Client: A lone histidine sits among the largely greasy residues of this site, on a peptidyl-prolyl cis-trans isomerase from Myxococcota.

The target is: MKVSAGHFVRIDCELRVSGGEIIESSSKTGPVEYKHGAGQILDALEARLVSMSVGDEKKGIIPAAEAFGAASAQPAMTIPRASFPSDAKLEVGGRFEAKSPQGAPLVLNVVSVDADTVTAKAVHPLADKDLEFRVKVLAIRPPPPPVPKSPTEELELTELTDAD

The starting design, a 79-residue minibinder, is: GELSEEQWSEMRERLRRLFEEYGFEGFEEFDRDFREAMESNSEEAFRRFLYRYFFRYGRKDFRYELLKILVDFFEIRPR

Backbone model:
Amino acid sequence: MKVSAGHFVRIDCELRVSGGEIIESSSKTGPVEYKHGAGQILDALEARLVSMSVGDEKKGIIPAAEAFGAASAQPAMTIPRASFPSDAKLEVGGRFEAKSPQGAPLVLNVVSVDADTVTAKAVHPLADKDLEFRVKVLAIRPPPPPVPKSPTEELELTELTDAD
Amino acid sequence: GELSEEQWSEMRERLRRLFEEYGFEGFEEFDRDFREAMESNSEEAFRRFLYRYFFRYGRKDFRYELLKILVDFFEIRPR
């Protein structure tokens, strides 16, 4: 059986920023279980697992563009103008930080300014980061059988399963 | 400043609803880890929190909505 959409897959996963911090480590937190094609792990890693069999192992580099994306490619969001300091110079290309009192900043790159709103791209810490990965497929379980949608399909299925 | 108790409660409720909208399990663990990261007063701890949950809830639209909630409650300053 090979990994494909709808399968429930268990993997050992080691994932880190190239030359940097660990993102996921199954040696520390246990195997990862996910439904393939359901967006339950990073899409770029999921794509690399297609057609692997139980016991297969793969390692490599996920380029930033395929991972969490370039900073310039982040989706824009609309933020109330009142959320910005009243004395701030709001202009296209302006750079701001959204920061909790206790936490790391998110960089905001202004793309447009309207009367009541600012549109900005939020750049998170994983933007522009290449990832190193190593994965091993531990188990693959197929999806449950489809439920019949019509009375005719139900009767055919019942006749096949009722061998008595 | 600090987030008020009312702001904490509102942010937590929005995050919980986000999990429900996406059908994700594990909000209790997420909420505990999020609170620990925020209370640590550590940029490294918050960065590691984001790394984990951006991987474990790998949908791009979920990531966008999570960041939007954070931006709604975080203080904005010129860089």
């Amino acid at each position: 059986m090979k990994v494909s959409a709808g399968h429930f897959v268990r993997i050992d996963c080691e994932l880190r920023v190239s030359g940097g911090e660990i993102i996921e480590s199954s040696s520390k937190t246990g195997p990862v279980e996910y439904k393939h094609g359901a967006g339950q792990i990073l899409d770029a890693l999921e794509a690399r697992l297609v057609s692997m069999s139980v016991g297969d192992e793969k390692k490599g580099i996920i380029p930033a563009a395929e991972a969490f994306g370039a900073a310039s490619a982040q989706p824009a969001m609309t933020i109330p103008r009142a959320s910005f300091p009243s004395d701030a110079k709001l202009e296209v290309g302006g750079r701001f930080e959204a920061k909790s009192p206790q936490g790391a900043p998110l960089v905001l790159n202004v793309v447009s300014v309207d009367a009541d709103t600012v549109t900005a791209k939020a750049v998170h810490p994983l933007a522009d980061k290449d990832l190193e990965f190593r994965v091993k497929v531990l188990a693959i379980r197929p999806p449950p059988p489809p439920v019949p949608k019509s009375p005719t399909e139900e009767l055919e299925l019942t006749e096949l399963t009722d061998a008595d | 400043g600090e987030l008020s108790e009312e702001q904490w409660s509102e942010m937590r409720e929005r995050l919980r609803r986000l999990f429900e909208e996406y059908g994700f399990e594990g909000f209790e663990e997420f909420d505990r880890d999020f609170r620990e990261a925020m209370e640590s007063n550590s940029e490294e701890a918050f960065r590691r929190f984001l790394y984990r949950y951006f991987f474990r809830y790998g949908r791009k639209d979920f990531r966008y909505e999570l960041l939007k909630i954070l931006v709604d409650f975080f203080e904005i300053r010129p860089r």

Consultant: Every structure and outcome here is computed, and no affinity is measured. Each step mutates the binder and is compared with the baseline, the best design so far.

Client: Take L3K, F55L and I76V. L3 grazes target P101, helical F55 fills the pocket of target C13, L15, I23, E24, I41, L42 and L45, and strand residue I76 meets target S83, F84, F96, A98 and L108.

Consultant: Predicted binding is much weaker. K3 has no steady partner, L55 packs only against target L15 and L42, and V76 loses target S83. The smaller side chains probably underfill both pockets, despite a new backbone hydrogen bond from L55.

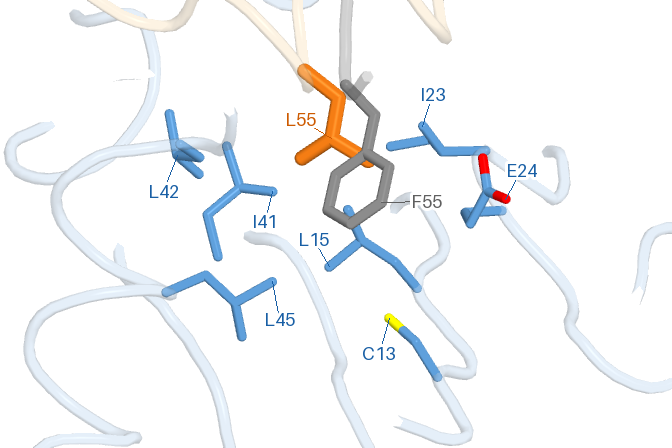
F55L amid target L15, I41, L42 and L45, with the old side chain gray, the new one orange and target residues blue. Dashes in these pictures mark polar contacts in a single prediction; only those that persist from model to model count as bonds in the text.

Client: What about F55L with E43D and V71E? E43 rests on target A104, and V71 on target M77, I79 and L108.

Consultant: Predicted affinity falls sharply. No reliable pose emerges, so the contacts are unknown, but a charge in that greasy patch is plausibly costly.

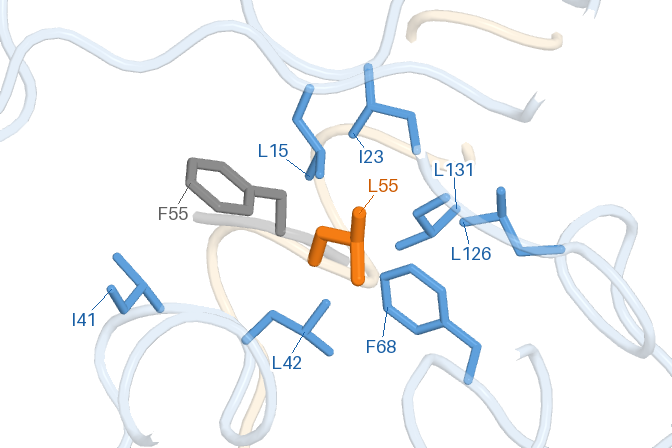
F55L laid onto the earlier pose, near target L15, I41 and L42.

Client: And L67Q, V71A and R79A? L67 touches target L106 and H124, the site's histidine. V71 covers its greasy patch, and R79 forms a salt bridge with target E97.

Consultant: This is predicted to bind worse. Q67 trades target H124 for a hydrogen bond to the target's A122 backbone, A71 reaches only target M77, and A79 keeps its backbone pairing without the bridge. Any of these losses could contribute.

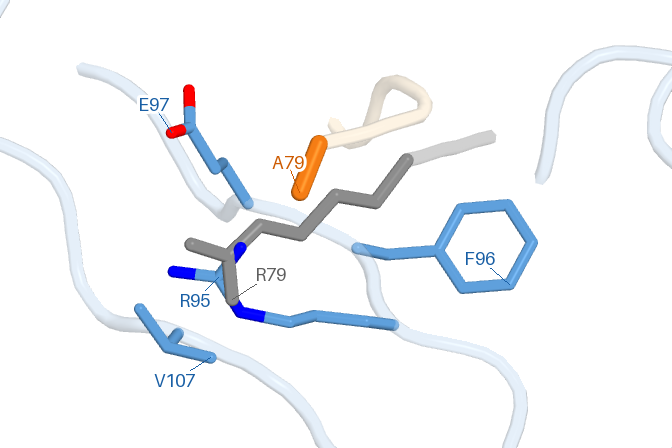
R79A beside target R95, F96 and E97.

Client: Consider R47H, F55L and Y57Q. R47 pairs with target E21 and touches P125, F55 occupies its pocket, and Y57 skims target G39 and Q40.

Consultant: The step is predicted to be very harmful. H47 loses the salt bridge, L55 retains only target L42, and Q57 makes little contact. An underfilled pocket is again suspect, though F55L never appears alone.

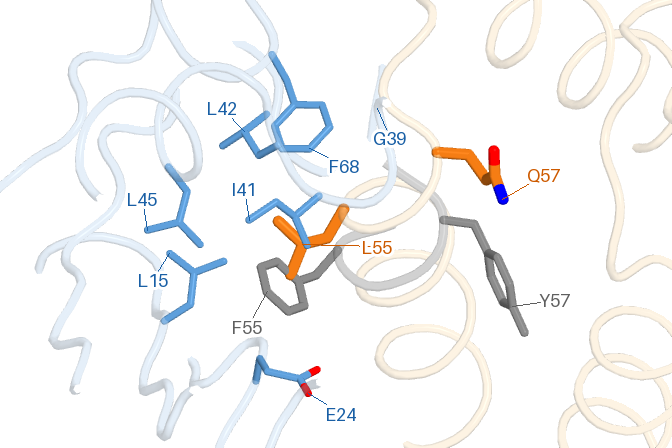
F55L and Y57Q near target L15, G39, I41 and L42.

Client: How do G58P, R59M and R63Y fare? Loop residue G58 hydrogen-bonds to the target's G39 backbone, R59 touches that glycine, and R63 lies against target F68.

Consultant: They are predicted to destabilize the complex. P58 swaps the bond for packing on target Q40, I41 and L42, M59 scarcely reaches G39, and Y63 moves to target H124. Binder F54 also loses target F68, so uncovering that ring may matter.

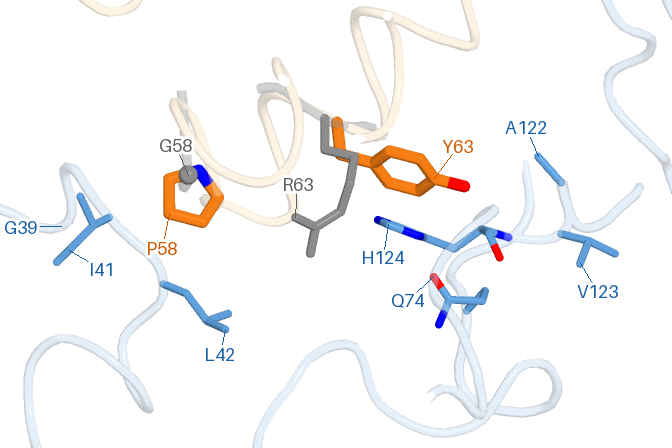
G58P and R63Y with target G39, I41, L42 and H124.

Client: Suppose G58P comes with F54I and D61R. Besides the bond at G58, F54 touches target F68, H124 and L126, while D61 has no steady partner.

Consultant: Predicted affinity falls. P58 packs along target G39 to L42, R61 stays unengaged, and I54 loses target L126. Isoleucine may cover this surface less well than a flat ring.

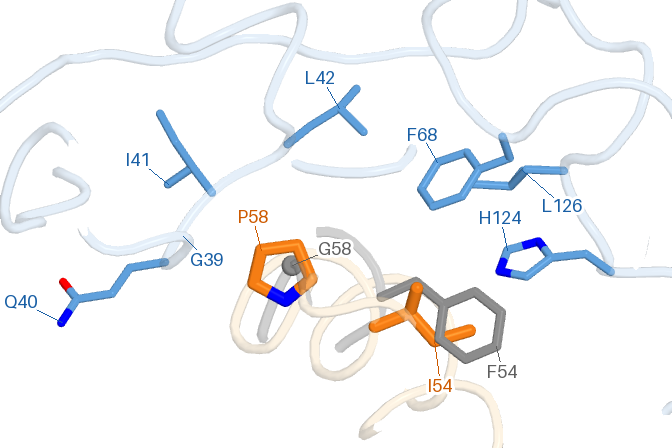
G58P and F54I with target G39, L42, F68, H124 and L126.

Client: What of E2D, F46V and L50R? E2 brushes target P101, F46 lies on target G103 and A104, and L50 on target P125.

Consultant: The variant is predicted to bind far worse. D2 and R50 hold no steady contacts, V46 shifts to target Q102, and binder R47 loses its salt bridge. Losing nonpolar bulk probably unseats this helix.

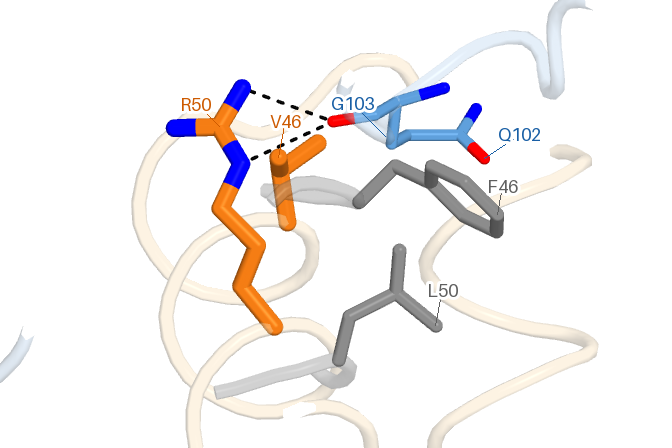
F46V and L50R near target Q102 and G103, with the old binder laid onto the new pose.

Client: Then R63K, I76E and P78I? R63 meets target F68, I76 sits in the pocket by target F84, and P78 touches target F96.

Consultant: Predicted binding is far weaker. K63 adds target H124, but E76 leaves the pocket and I78 takes over target F84, F96, A98 and L108. The strand appears to slip rather than bury a charge.

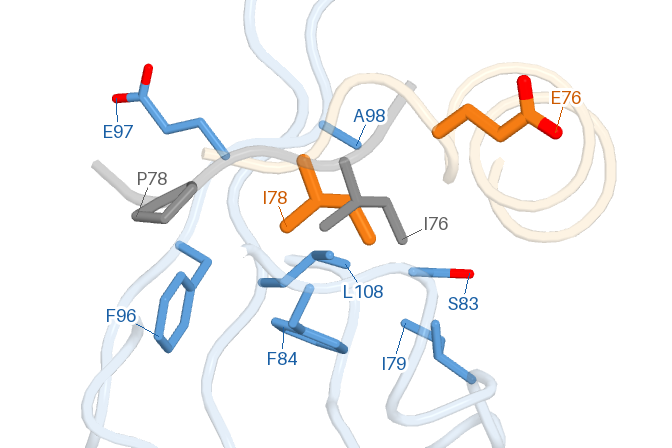
P78I and I76E near target F84, F96, A98 and L108, with the old binder laid onto the new pose.

Client: How about F46G, F55Y and R59E? The old residues touch, respectively, target G103 and A104, the pocket around target L15, and target G39.

Consultant: A large drop in affinity is predicted. G46 loses its contacts, Y55 keeps the pocket except target I41, and E59 bonds to the target's G39 backbone. Glycine may loosen the helix, and a hydroxyl may suit the oily pocket poorly.

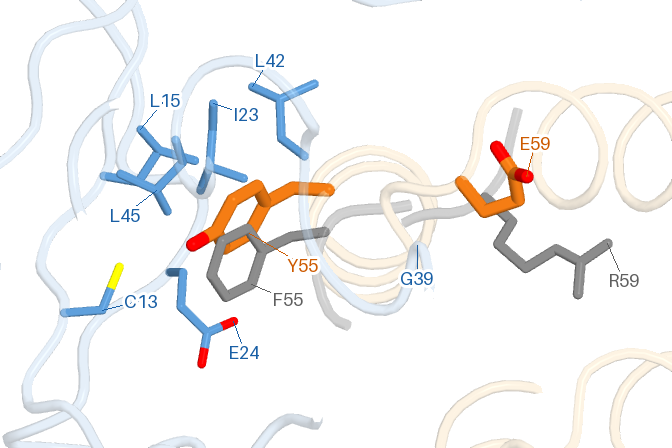
F55Y and R59E with target L15, I23, G39, L42 and L45.

Client: Take F54Q, R63P and I76Y. F54 and R63 share target F68, and I76 nestles against target F84 and F96.

Consultant: These are predicted to destabilize the complex greatly. Q54 hydrogen-bonds to target H124 but loses L126, P63 leaves target F68, and Y76 keeps its pocket and adds target contacts. Proline may distort the helix, so tyrosine need not be responsible.

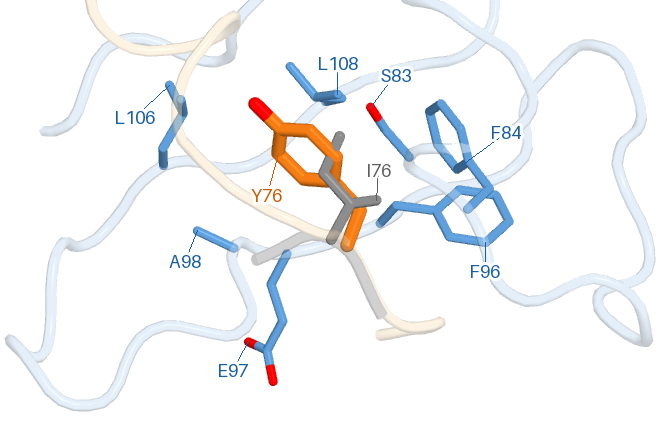
I76Y among target S83, F84, F96, A98 and L108.

Client: And R48K, Y57E and E75R? R48 only grazes target E21, Y57 skims target G39 and Q40, and E75 pairs with the target's K99 backbone.

Consultant: Predicted affinity falls steeply. K48 loses its faint contact, E57 still skims the loop, and R75 keeps the pairing. Repulsion from target K99 is conceivable, but the contacts do not explain so large a change.

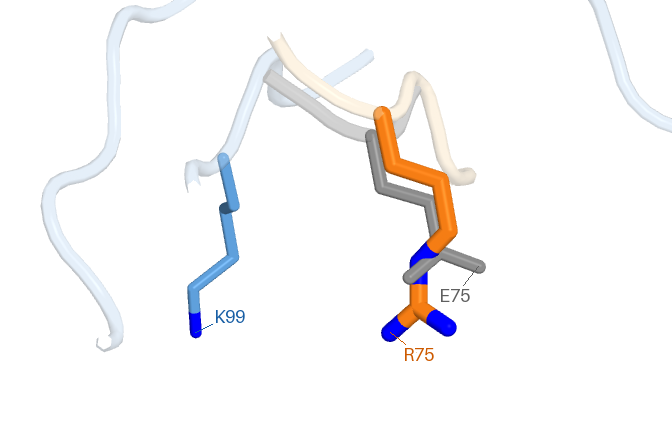
E75R beside target K99.

Client: What happens with R47N, K68T and I76T? R47 bridges to target E21, K68 leans on target M77, and I76 fills its pocket.

Consultant: They are predicted to be harmful. N47 loses the bridge and T68 hardly reaches target M77. T76 bonds to the target's S83 backbone but gives up F96 and L108, probably a poor exchange.

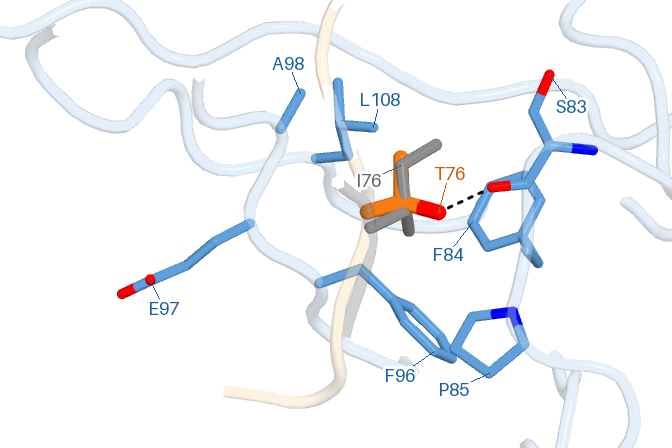
I76T with target S83, F84, F96, A98 and L108.

Client: Consider E2S, N41G and Y64F. E2 brushes target P101, N41 touches target Q102, and Y64 lies on target P75 and M77.

Consultant: Predicted binding is about the same, and the starting design remains the baseline. S2 and G41 make only glancing contacts, while F64 keeps its partners and adds target A76. The hydroxyl seems dispensable.

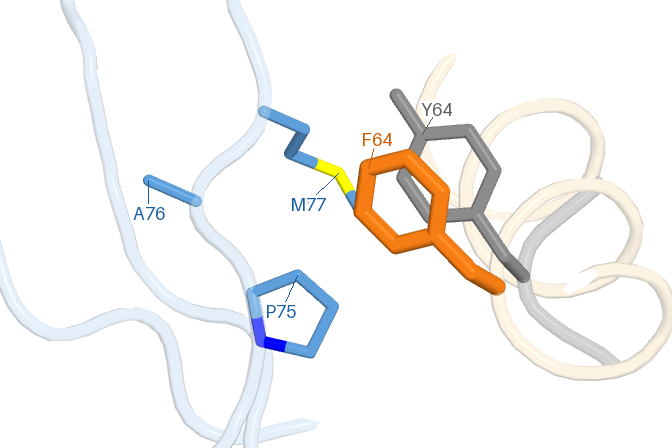
Y64F against target P75, A76 and M77.

Client: What about E2S, L3F and Y51L? E2 and L3 both graze target P101, and Y51 touches target V17, E21, I23 and L126.

Consultant: This is predicted to bind better, and all three mutations enter the baseline. S2 stays peripheral, F3 packs on target S100 and P101, and L51 loses only target V17. Binder G1 bonds to target Q102, and F46 gains target P105 and L106. A closer grip on that target segment may explain it, though no mutation is isolated.

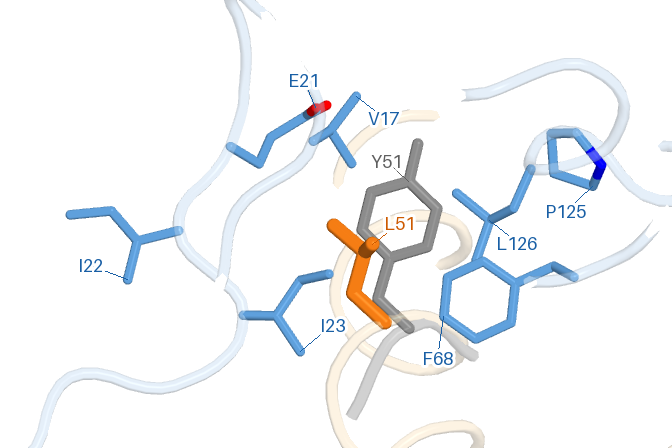
Y51L among target V17, E21, I23 and L126.

Client: From there, how do M38L, G58P and K68Q fare? M38 skims target S100, Q102 and A104, G58 now bonds to target G39 and D43, and K68 touches target M77.

Consultant: Predicted binding is weaker, so none is kept. L38 still makes faint contact, P58 packs on target Q40 to L42, and Q68 adds a hydrogen bond to the target's T78 backbone. Binder G1 and R47 lose hydrogen bonds, which may contribute.

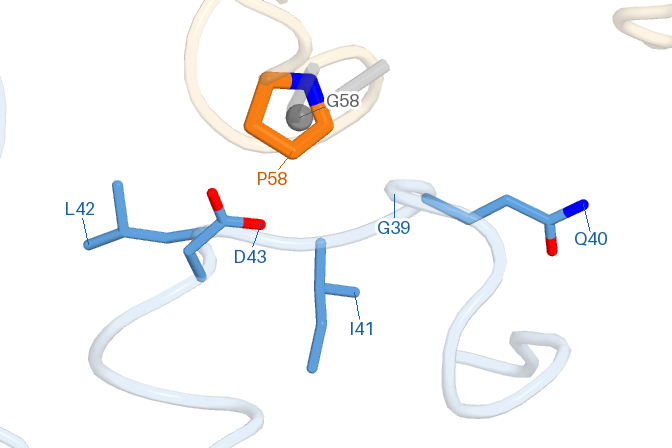
G58P beside target G39, Q40, I41, L42 and D43.

Client: And G58P and K68Q with Y64H? G58 and K68 have those same partners, while Y64 lies on target P75 and M77 and bonds to the target's A76 backbone.

Consultant: The step is predicted to stabilize the complex, and all three are kept. P58 covers target G39 to L42, H64 keeps the packing without the bond, and Q68 again bonds to target T78. Binder L51 gains target F68. G58P also occurs in variants predicted to bind worse, so the benefit seems to depend on the combination, including Y64H or keeping M38.

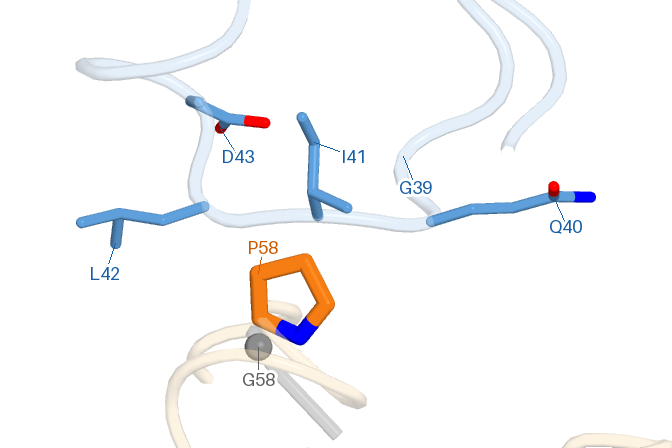
G58P with target G39, Q40, I41, L42 and D43.

Client: Which design is best overall?

Consultant: This last one, carrying E2S, L3F, Y51L, G58P, Y64H and K68Q. It has a confidently modelled interface and is predicted to bind far better than the start.

Its sequence is: GSFSEEQWSEMRERLRRLFEEYGFEGFEEFDRDFREAMESNSEEAFRRFLLRYFFRYPRKDFRHELLQILVDFFEIRPR

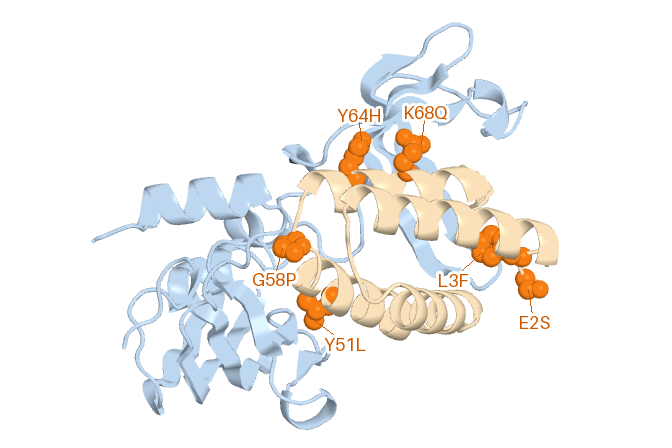
The final complex, with the target pale blue, the binder pale orange and side chains that differ from the start as orange spheres.

Client: So what does this target want?

Consultant: The predictions favor broad nonpolar coverage, although grouped mutations leave individual roles uncertain. Binder F55 supplies a ring for the pocket at target L15, I41, L42 and L45, and I76 a greasy branch for the one at target F84, F96, A98 and L108. Between them, binder F46, L50, L51 and F54 cover target P125, L126, F68 and H124, while L67 and V71 meet target L106, M77 and I79.

They also favor keeping binder positions 75 to 79 paired with the target strand from R95 to K99, with R79 bridging to target E97. At the edges, binder F3 and P58 add packing and Q68 a hydrogen bond, and position 64 accepts several kinds of ring.

The changes to avoid, going by the predictions, are smaller side chains at binder 46, 55 and 76, charges at 50, 71 and 76, and glycine or proline within the contacting helices.